Nanobody design against the UPF0102 protein SA87_09170

The target was the UPF0102 protein SA87_09170, from the Terrabacteria group.

Target sequence: MGEALALEHLVARGFRPIDRNVRTRYGEIDLIGEMDGCLVFVEVRTRRGTAFGTGRESVTGRKQARLRRLAAAYLARSGRGEVPVRFDVVEVTFAGGAAAIVHLAGAF

Starting nanobody, numbered sequentially along the chain: QVQLQESGGGLVQAGGSLRLSCVASGRIFDTDLMVWFRQAPGKERKFVAAIVRSKTNYAESVKGRFTISRDNAKNTVHLQMNSLKPEDTAVYYCHSWRVSTKDQYWGKGTQVTVSS

Here is the predicted structure of the unmutated complex.
């Protein structure tokens, strides 16, 4: 499953899990943890097929704004002070029985 | 629904070793994220070590001294703690993220006390 591969990738790079599948009035975020001195909000994307996008397709401005509001709500709810925040995307692509991972740190 | 139970804590002299175990009431899969946290009196809970599939990560303060491992046949995760120091004194908690169900589970904790 793509989520397990994403977590394996993140843990190998120093990801320290805090929370997952957090819902707010602005939507849901897949993973929250600490990494590189930041509080990191991670969206995991899973794709299948032989025709790949670059895996670096930008998150739309509307979605970026929604995710930023989600992070602000999470920080307010969790009681965390002013900490550096980062938004990452991890894309897991399955093709021909192989898996490829693209980790876009600070994707927006 | 998975329940986690820690054991193996106790009192040990500085320089000694302990092996903690975390037994799950259900099957543990390679895809499960298994984490050890610790909490000293009056302090926040802190990350110690994590394992998922074949990859591990350790807090800097325990690297080279602690080893996390998993035995899926016994539904158990271990934390081997060597060269223990008084600052390692804490309640140690086992924590799991079940990827397939997206659930999180916490154990009740086991006390580790390292005397000087």
């Amino acid at each position: 499953m793509g989520e397990a591969l994403a977590l394996e990738h993140l843990v190998a790079r120093g990801f320290r899990p805090i929370d997952r599948n957090v819902r707010t009035r602005y939507g849901e975020i897949d993973l929250i943890g600490e990494m590189d001195g930041c509080l990191v909000f991670v969206e995991v994307r899973t794709r299948r097929g032989t025709a790949f996008g670059t895996g670096r397709e930008s998150v739309t401005g509307r979605k970026q704004a929604r995710l930023r509001r989600l992070a602000a709500a999470y920080l307010a709810r969790s009681g965390r002070g002013e900490v550096p925040v980062r938004f990452d995307v991890v894309e897991v692509t399955f093709a021909g029985g192989a898996a490829a991972i693209v980790h876009l740190a600070g994707a927006f | 629904q998975v329940q986690l139970q820690e054991s193996g804590g106790g009192l040990v002299q500085a320089g000694g070793s302990l092996r903690l175990s975390c037994v799950a009431s259900g099957r543990i899969f390679d895809t499960d994220l298994m984490v050890w946290f610790r909490q000293a009196p009056g302090k926040e809970r802190k990350f110690v070590a994590a394992i998922v599939r074949s990859k591990t990560n350790y807090a800097e303060s325990v690297k080279g001294r602690f080893t996390i491992s998993r035995d899926n046949a016994k539904n158990t995760v271990h934390l081997q703690m060597n060269s223990l120091k008084p600052e390692d004194t804490a309640v140690y908690y086992c924590h799991s993220w079940r990827v397939s169900t997206k659930d999180q589970y916490w154990g009740k904790g086991t006390q580790v006390t390292v005397s000087s």

All structures and binding outcomes described here were computed, not measured.

Candidate 1. Editing the binder's asparagine 57 to tryptophan and valine 99 to isoleucine was predicted to impair binding severely. In the parent sequence, Asn57 in CDR2 lay against the target's Val11 and Gly14, and Val99 in CDR3 against its Glu3 and Ala4. The candidate could not be placed reliably on the target. The bulky tryptophan may not have fitted, but the two edits were not separated, and neither was kept.

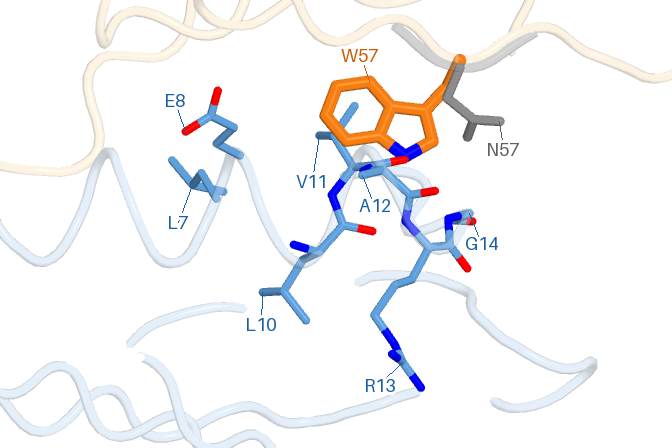
Asparagine 57 to tryptophan, overlaid on the parent's pose near the target's Val11 and Gly14, with the old side chain gray, the new one orange and target residues blue. Here and below, any dashes link polar atoms that lie close in one sampled model; the text counts only contacts that most of the models share.

Candidate 2. With arginine 98 changed to lysine in CDR3, predicted affinity was higher. Both residues used their backbone to hydrogen bond to the target's Arg20, and both carried a positive charge, so the contacts did not explain the gain. This candidate became the parent sequence.

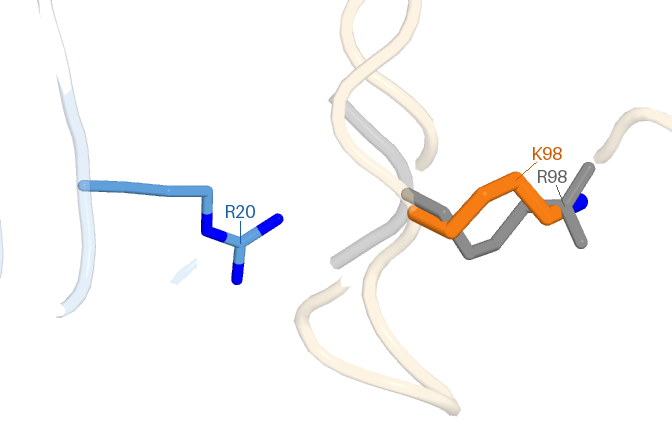
Arginine 98 to lysine, beside the target's Arg20.

Candidate 3. Asparagine 57 to serine left predicted binding about the same. In the parent, Asn57 touched the target's Val11 and Gly14 and hydrogen bonded to the backbone of Gly14 and Phe15. The shorter serine retained only the Gly14 contact and the Phe15 bond. Elsewhere, the binder's Lys102 gained a salt bridge to the target's Glu3, while a few packing contacts were lost. A small polar residue seemed sufficient here, but the edit was not kept.

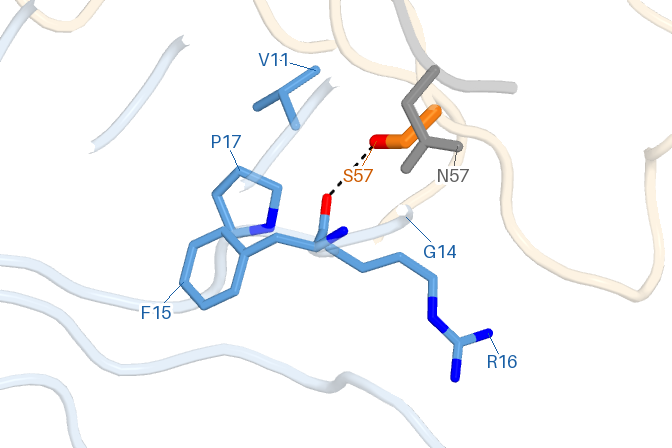
Asparagine 57 to serine, with the target's Val11, Gly14 and Phe15.

Candidate 4. Phenylalanine 29 to serine, together with valine 52 to isoleucine, made the modelled interaction stronger. Position 29 in CDR1 had no stable contact with the target before or after. In CDR2, Val52 had touched the target's Glu8 and Val11, and Ile52 also reached Ala4 and Leu7. The binder's Thr31 and Arg53 lost their contacts with the target's Ala4 and Leu5, respectively. Fuller hydrophobic coverage of the helix was a plausible cause of the gain, although neither edit was tested alone. Both entered the parent sequence.

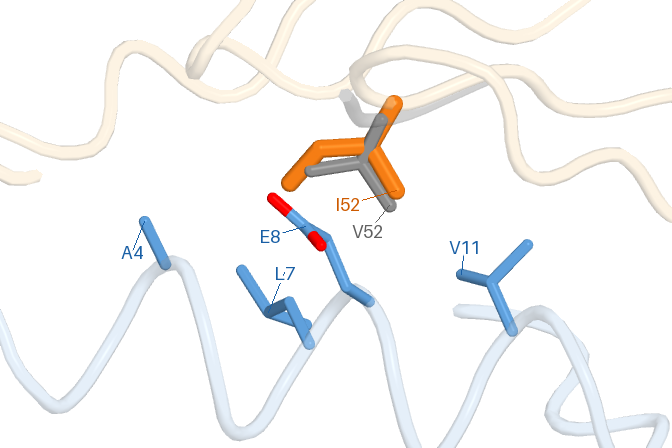
Valine 52 to isoleucine, with the target's Ala4, Leu7, Glu8 and Val11.

Candidate 5. Changing tryptophan 97 to arginine gave a much lower predicted affinity. Trp97 in CDR3 had rested against the target's Leu7, Phe15, Pro17, Asp19, Arg20 and Leu31, spanning helix and strands. With arginine, no dependable binding pose emerged. A flexible, charged side chain probably could not replace a broad ring on this largely nonpolar patch. The parent sequence was unchanged.

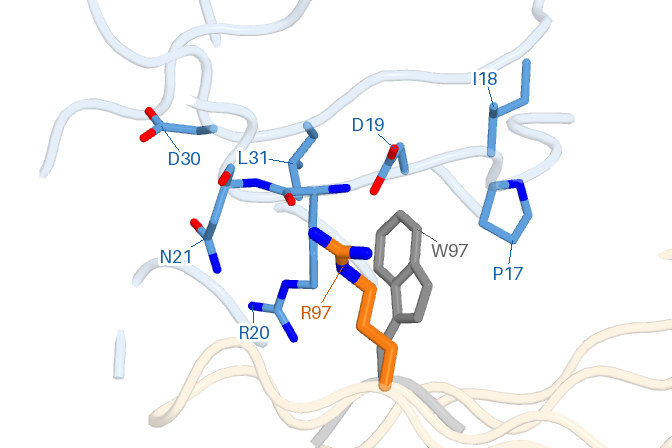
Tryptophan 97 to arginine, overlaid on the parent's pose near the target's Pro17, Asp19, Arg20 and Leu31.

Candidate 6. The pair tryptophan 97 to lysine and lysine 102 to asparagine scored far below the parent sequence. Lys102 in CDR3 had lain against the target's Asn21 and hydrogen bonded to it through its own backbone. The new complex was too uncertain for contacts to be read. Given candidate 5, losing the tryptophan ring could have been enough, so little was learned about Asn102. Both edits were dropped.

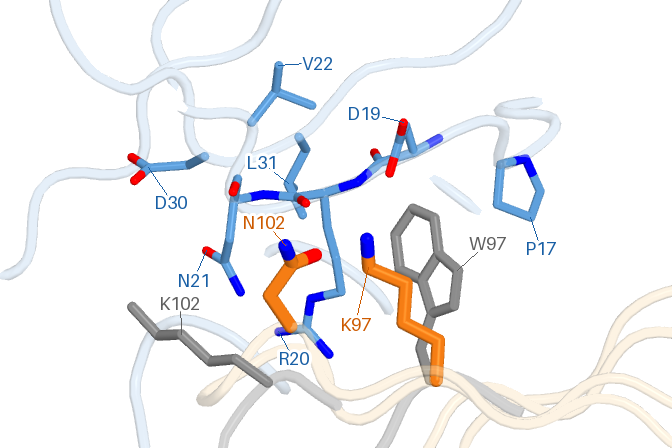
Tryptophan 97 to lysine and lysine 102 to asparagine, overlaid on the parent's pose near the target's Pro17, Arg20, Asn21 and Leu31.

Candidate 7. After arginine 53 was changed to glutamine, the nanobody was predicted to bind much more weakly. Arg53 in CDR2 had packed against Glu8 on the target's helix and formed a salt bridge with it. Glutamine can hydrogen bond but is shorter and uncharged, and the candidate found no convincing placement. This suggested that the charge pair helped anchor the loop. Arginine was retained.

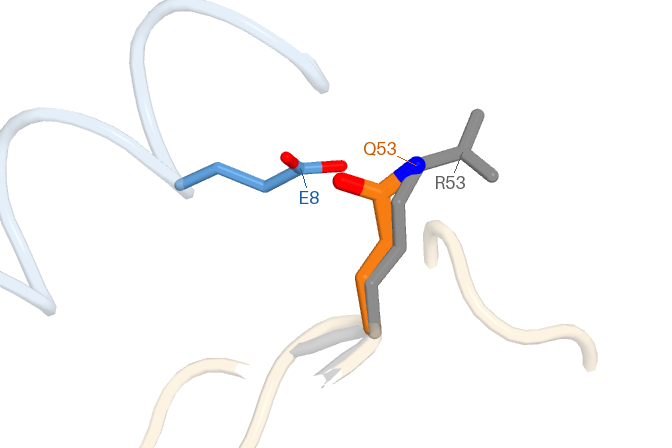
Arginine 53 to glutamine, overlaid on the parent's pose beside the target's Glu8.

Candidate 8. Lysine 55 to alanine and aspartate 103 to glycine were together predicted to improve binding. Lys55 in CDR2 had touched the target's Glu8 and Ala12, and the small alanine added Val11. Asp103 in CDR3 had only grazed the target's Arg20, whereas Gly103 made a backbone hydrogen bond to it, perhaps helped by glycine's flexibility. The backbone of the binder's Ser54 also bonded to the target's Glu8, and Thr31 and Arg53 regained their contacts with the target's Ala4 and Leu5. Both loops appeared to sit closer, though the credit could not be divided. This became the parent sequence.

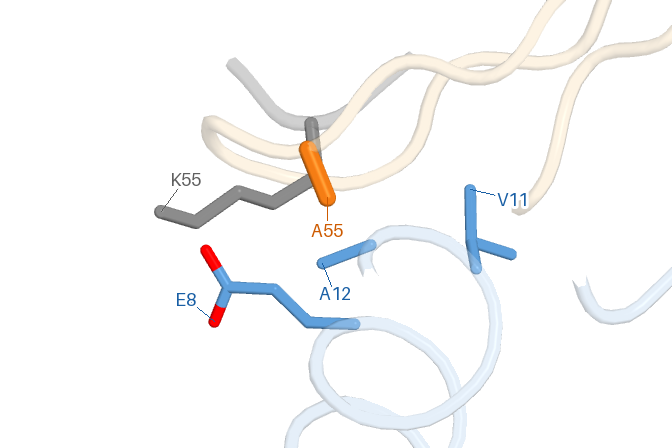
Lysine 55 to alanine, with the target's Glu8, Val11 and Ala12.

Candidate 9. The modelled interaction became much weaker with tryptophan 97 to tyrosine and lysine 102 to arginine. Tyr97 touched the target's Arg20 and hydrogen bonded to Asn21, but gave up the tryptophan's contacts with Leu7, Phe15, Pro17, Ile18, Asp19 and Leu31. Arg102 stayed against the target's Asn21 and added a salt bridge to Glu28. The binder's Lys98 and Gly103 lost their hydrogen bonds to the target's Arg20, and Gln104 lost its bond to Asp19. The new contacts apparently did not make up for the loss of CDR3's hold on the strand. Neither edit was kept.

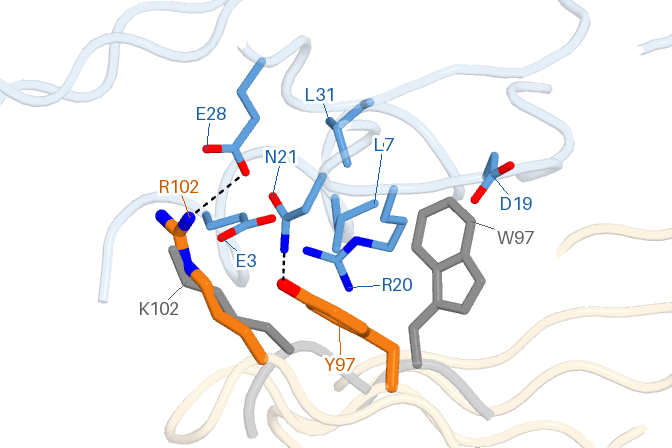
Tryptophan 97 to tyrosine and lysine 102 to arginine, with the target's Leu7, Arg20, Asn21, Glu28 and Leu31.

Candidate 10. Threonine 31 to serine scored about level with the parent sequence. Thr31 in CDR1 had rested on the target's Ala4, which serine, one methyl group smaller, only brushed. The binder's Lys102 gained a backbone hydrogen bond to the target's Asn21. The Ala4 contact from this position seemed to matter little, and the parent sequence stood.

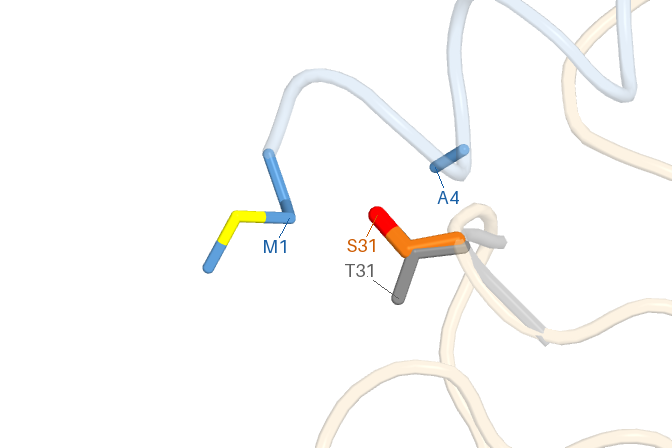
Threonine 31 to serine, near the target's Met1 and Ala4.

Candidate 11. Combining threonine 31 to isoleucine with lysine 98 to serine lowered predicted affinity sharply. Ile31 had no lasting contact with the target, and Ser98 lost the backbone hydrogen bond to the target's Arg20, hardly touching it. The binder's Val35, Arg53 and Trp97 also lost contacts with the target's Pro17, Leu5 and Phe15, respectively, although Leu33 and Gln104 gained contacts. Serine has the same backbone groups as lysine, so the missing bond suggested a shifted loop or pose, which either edit could have caused. Both were discarded.

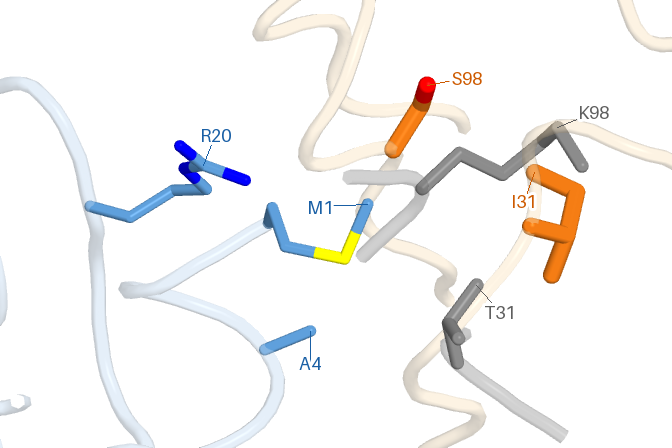
Lysine 98 to serine and threonine 31 to isoleucine, with the target's Met1, Ala4 and Arg20.

Candidate 12. Alanine 55 back to lysine, with valine 99 to isoleucine, made little difference to predicted affinity. Lys55 touched the target's Glu8 and Ala12 but not Val11, and Ile99 sat on Ala4 as valine had. The binder's Ser54 lost its hydrogen bonds to the target's Glu8, and Arg53 its contact with Leu5. Unless the edits offset each other, this pointed toward Gly103 as the more useful change in candidate 8, and toward Trp57 as the problem in candidate 1. The parent sequence was unchanged.

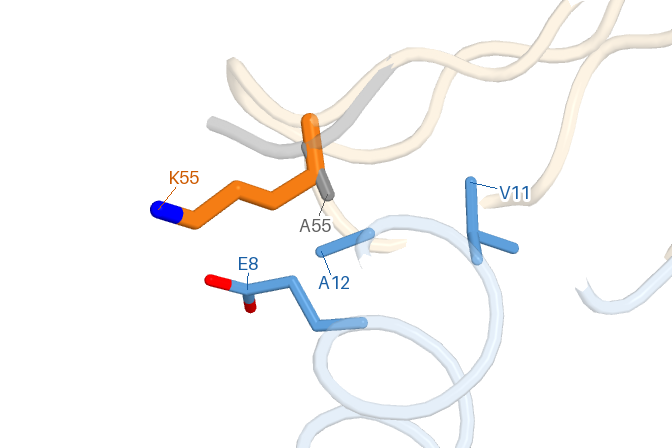
Alanine 55 to lysine, with the target's Glu8, Val11 and Ala12.

Candidate 13. With threonine 31 to methionine and serine 54 to arginine, the modelled interaction was about as strong as before. Met31 kept the contact with the target's Ala4 and extended to Met1. Arg54 in CDR2 preserved the backbone hydrogen bond to the target's Glu8 but lost the one from serine's hydroxyl. Both positions seemed able to take a long, flexible side chain, but the edits were not carried forward.

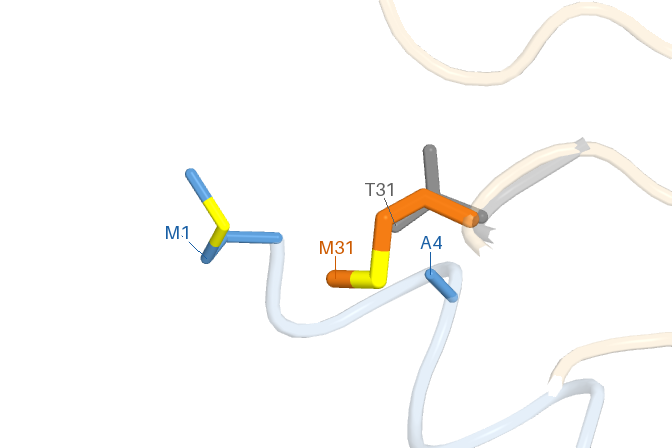
Threonine 31 to methionine, with the target's Met1 and Ala4.

Candidate 14. Isoleucine 52 to tyrosine plus tryptophan 97 to phenylalanine was predicted to impair binding greatly. These edits replaced the binder's two broadest contacts, Ile52 on the target's helix and Trp97 between helix and strands, and no trustworthy pose resulted. Tyrosine may have crowded the helix, or phenylalanine may have covered too little of the tryptophan's patch. Neither was kept.

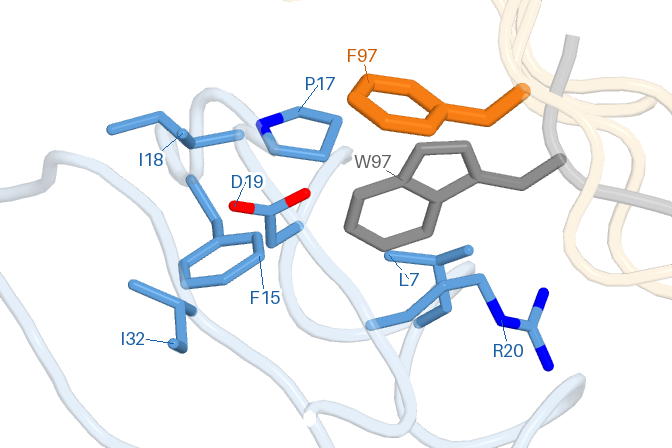
Tryptophan 97 to phenylalanine, with the target's Leu7, Phe15, Pro17 and Arg20.

Candidate 15. Predicted affinity fell steeply with threonine 31 to leucine and arginine 53 to glycine. Thr31 had touched the target's Ala4, while Arg53 had lain against Leu5 and paired with Glu8. The candidate's position on the target was unresolved. Glycine removed the side chain that made the salt bridge, a likely cause in light of candidate 7, though leucine may have contributed. The parent sequence stood.

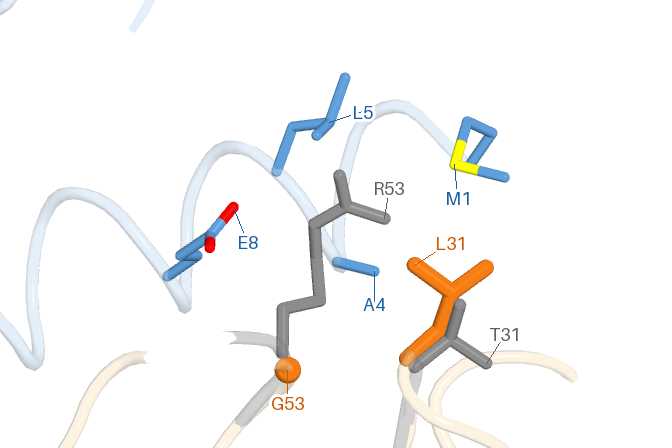
Arginine 53 to glycine and threonine 31 to leucine, overlaid on the parent's pose near the target's Ala4, Leu5 and Glu8.

Candidate 16. A nanobody carrying arginine 53 to histidine and serine 54 to tyrosine was predicted to bind far more weakly. Both original residues had engaged the target's Glu8, and without them no reliable complex was modelled. Histidine is shorter than arginine and mostly uncharged at neutral pH, so it was probably a poor partner for the glutamate. The effect of tyrosine could not be separated, and both edits were dropped.

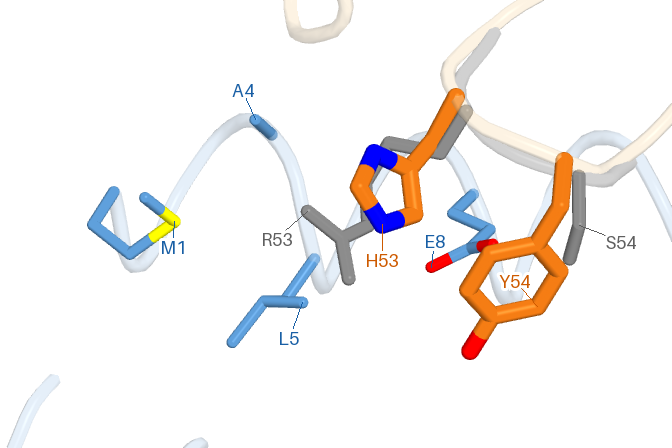
Arginine 53 to histidine and serine 54 to tyrosine, overlaid on the parent's pose near the target's Leu5 and Glu8.

The best design overall was candidate 8, which scored far above the starting nanobody, with moderate confidence in its predicted interface. It carried phenylalanine 29 to serine, valine 52 to isoleucine, lysine 55 to alanine, arginine 98 to lysine and aspartate 103 to glycine.

Final sequence: QVQLQESGGGLVQAGGSLRLSCVASGRISDTDLMVWFRQAPGKERKFVAAIIRSATNYAESVKGRFTISRDNAKNTVHLQMNSLKPEDTAVYYCHSWKVSTKGQYWGKGTQVTVSS

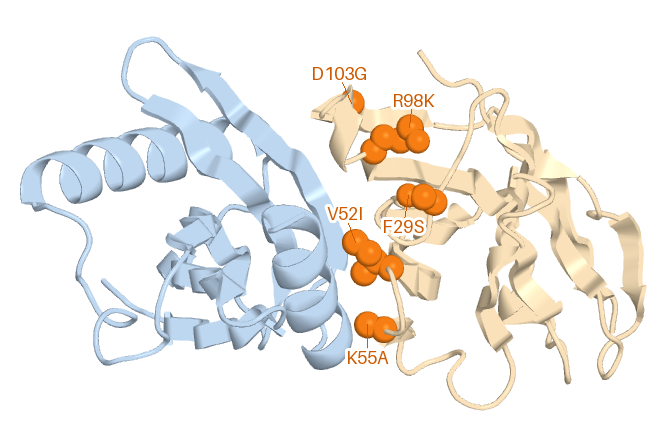
The final complex, with the target pale blue, the binder pale orange and side chains that differ from the start shown as orange spheres.

Against this target, the predictions favored a binder that held both the helix from Ala4 to Ala12 and the strand from Arg16 to Asn21. They favored tryptophan at binder position 97, covering the patch around the target's Leu7, Pro17 and Leu31, and arginine at 53, paired with the target's Glu8. Every candidate that replaced either scored far below its parent, even with another aromatic residue at 97.

Around these anchors, the favored design had a branched aliphatic residue, isoleucine, at 52 against the helix, and Leu33, Val35 and Phe47 against the target's Pro17. Its Lys98 and Gly103 made backbone hydrogen bonds to the target's Arg20, and its Gln104 bonded to Asp19. Binder positions 31, 54, 55 and 99 tolerated some variation, and 57 accepted either asparagine or serine. The predictions argued most clearly against giving up the ring at 97 or the charge at 53. They also cautioned against large aromatics at 52, 54 or 57, isoleucine or leucine at 31, and serine at 98, although each of these was seen only alongside another edit.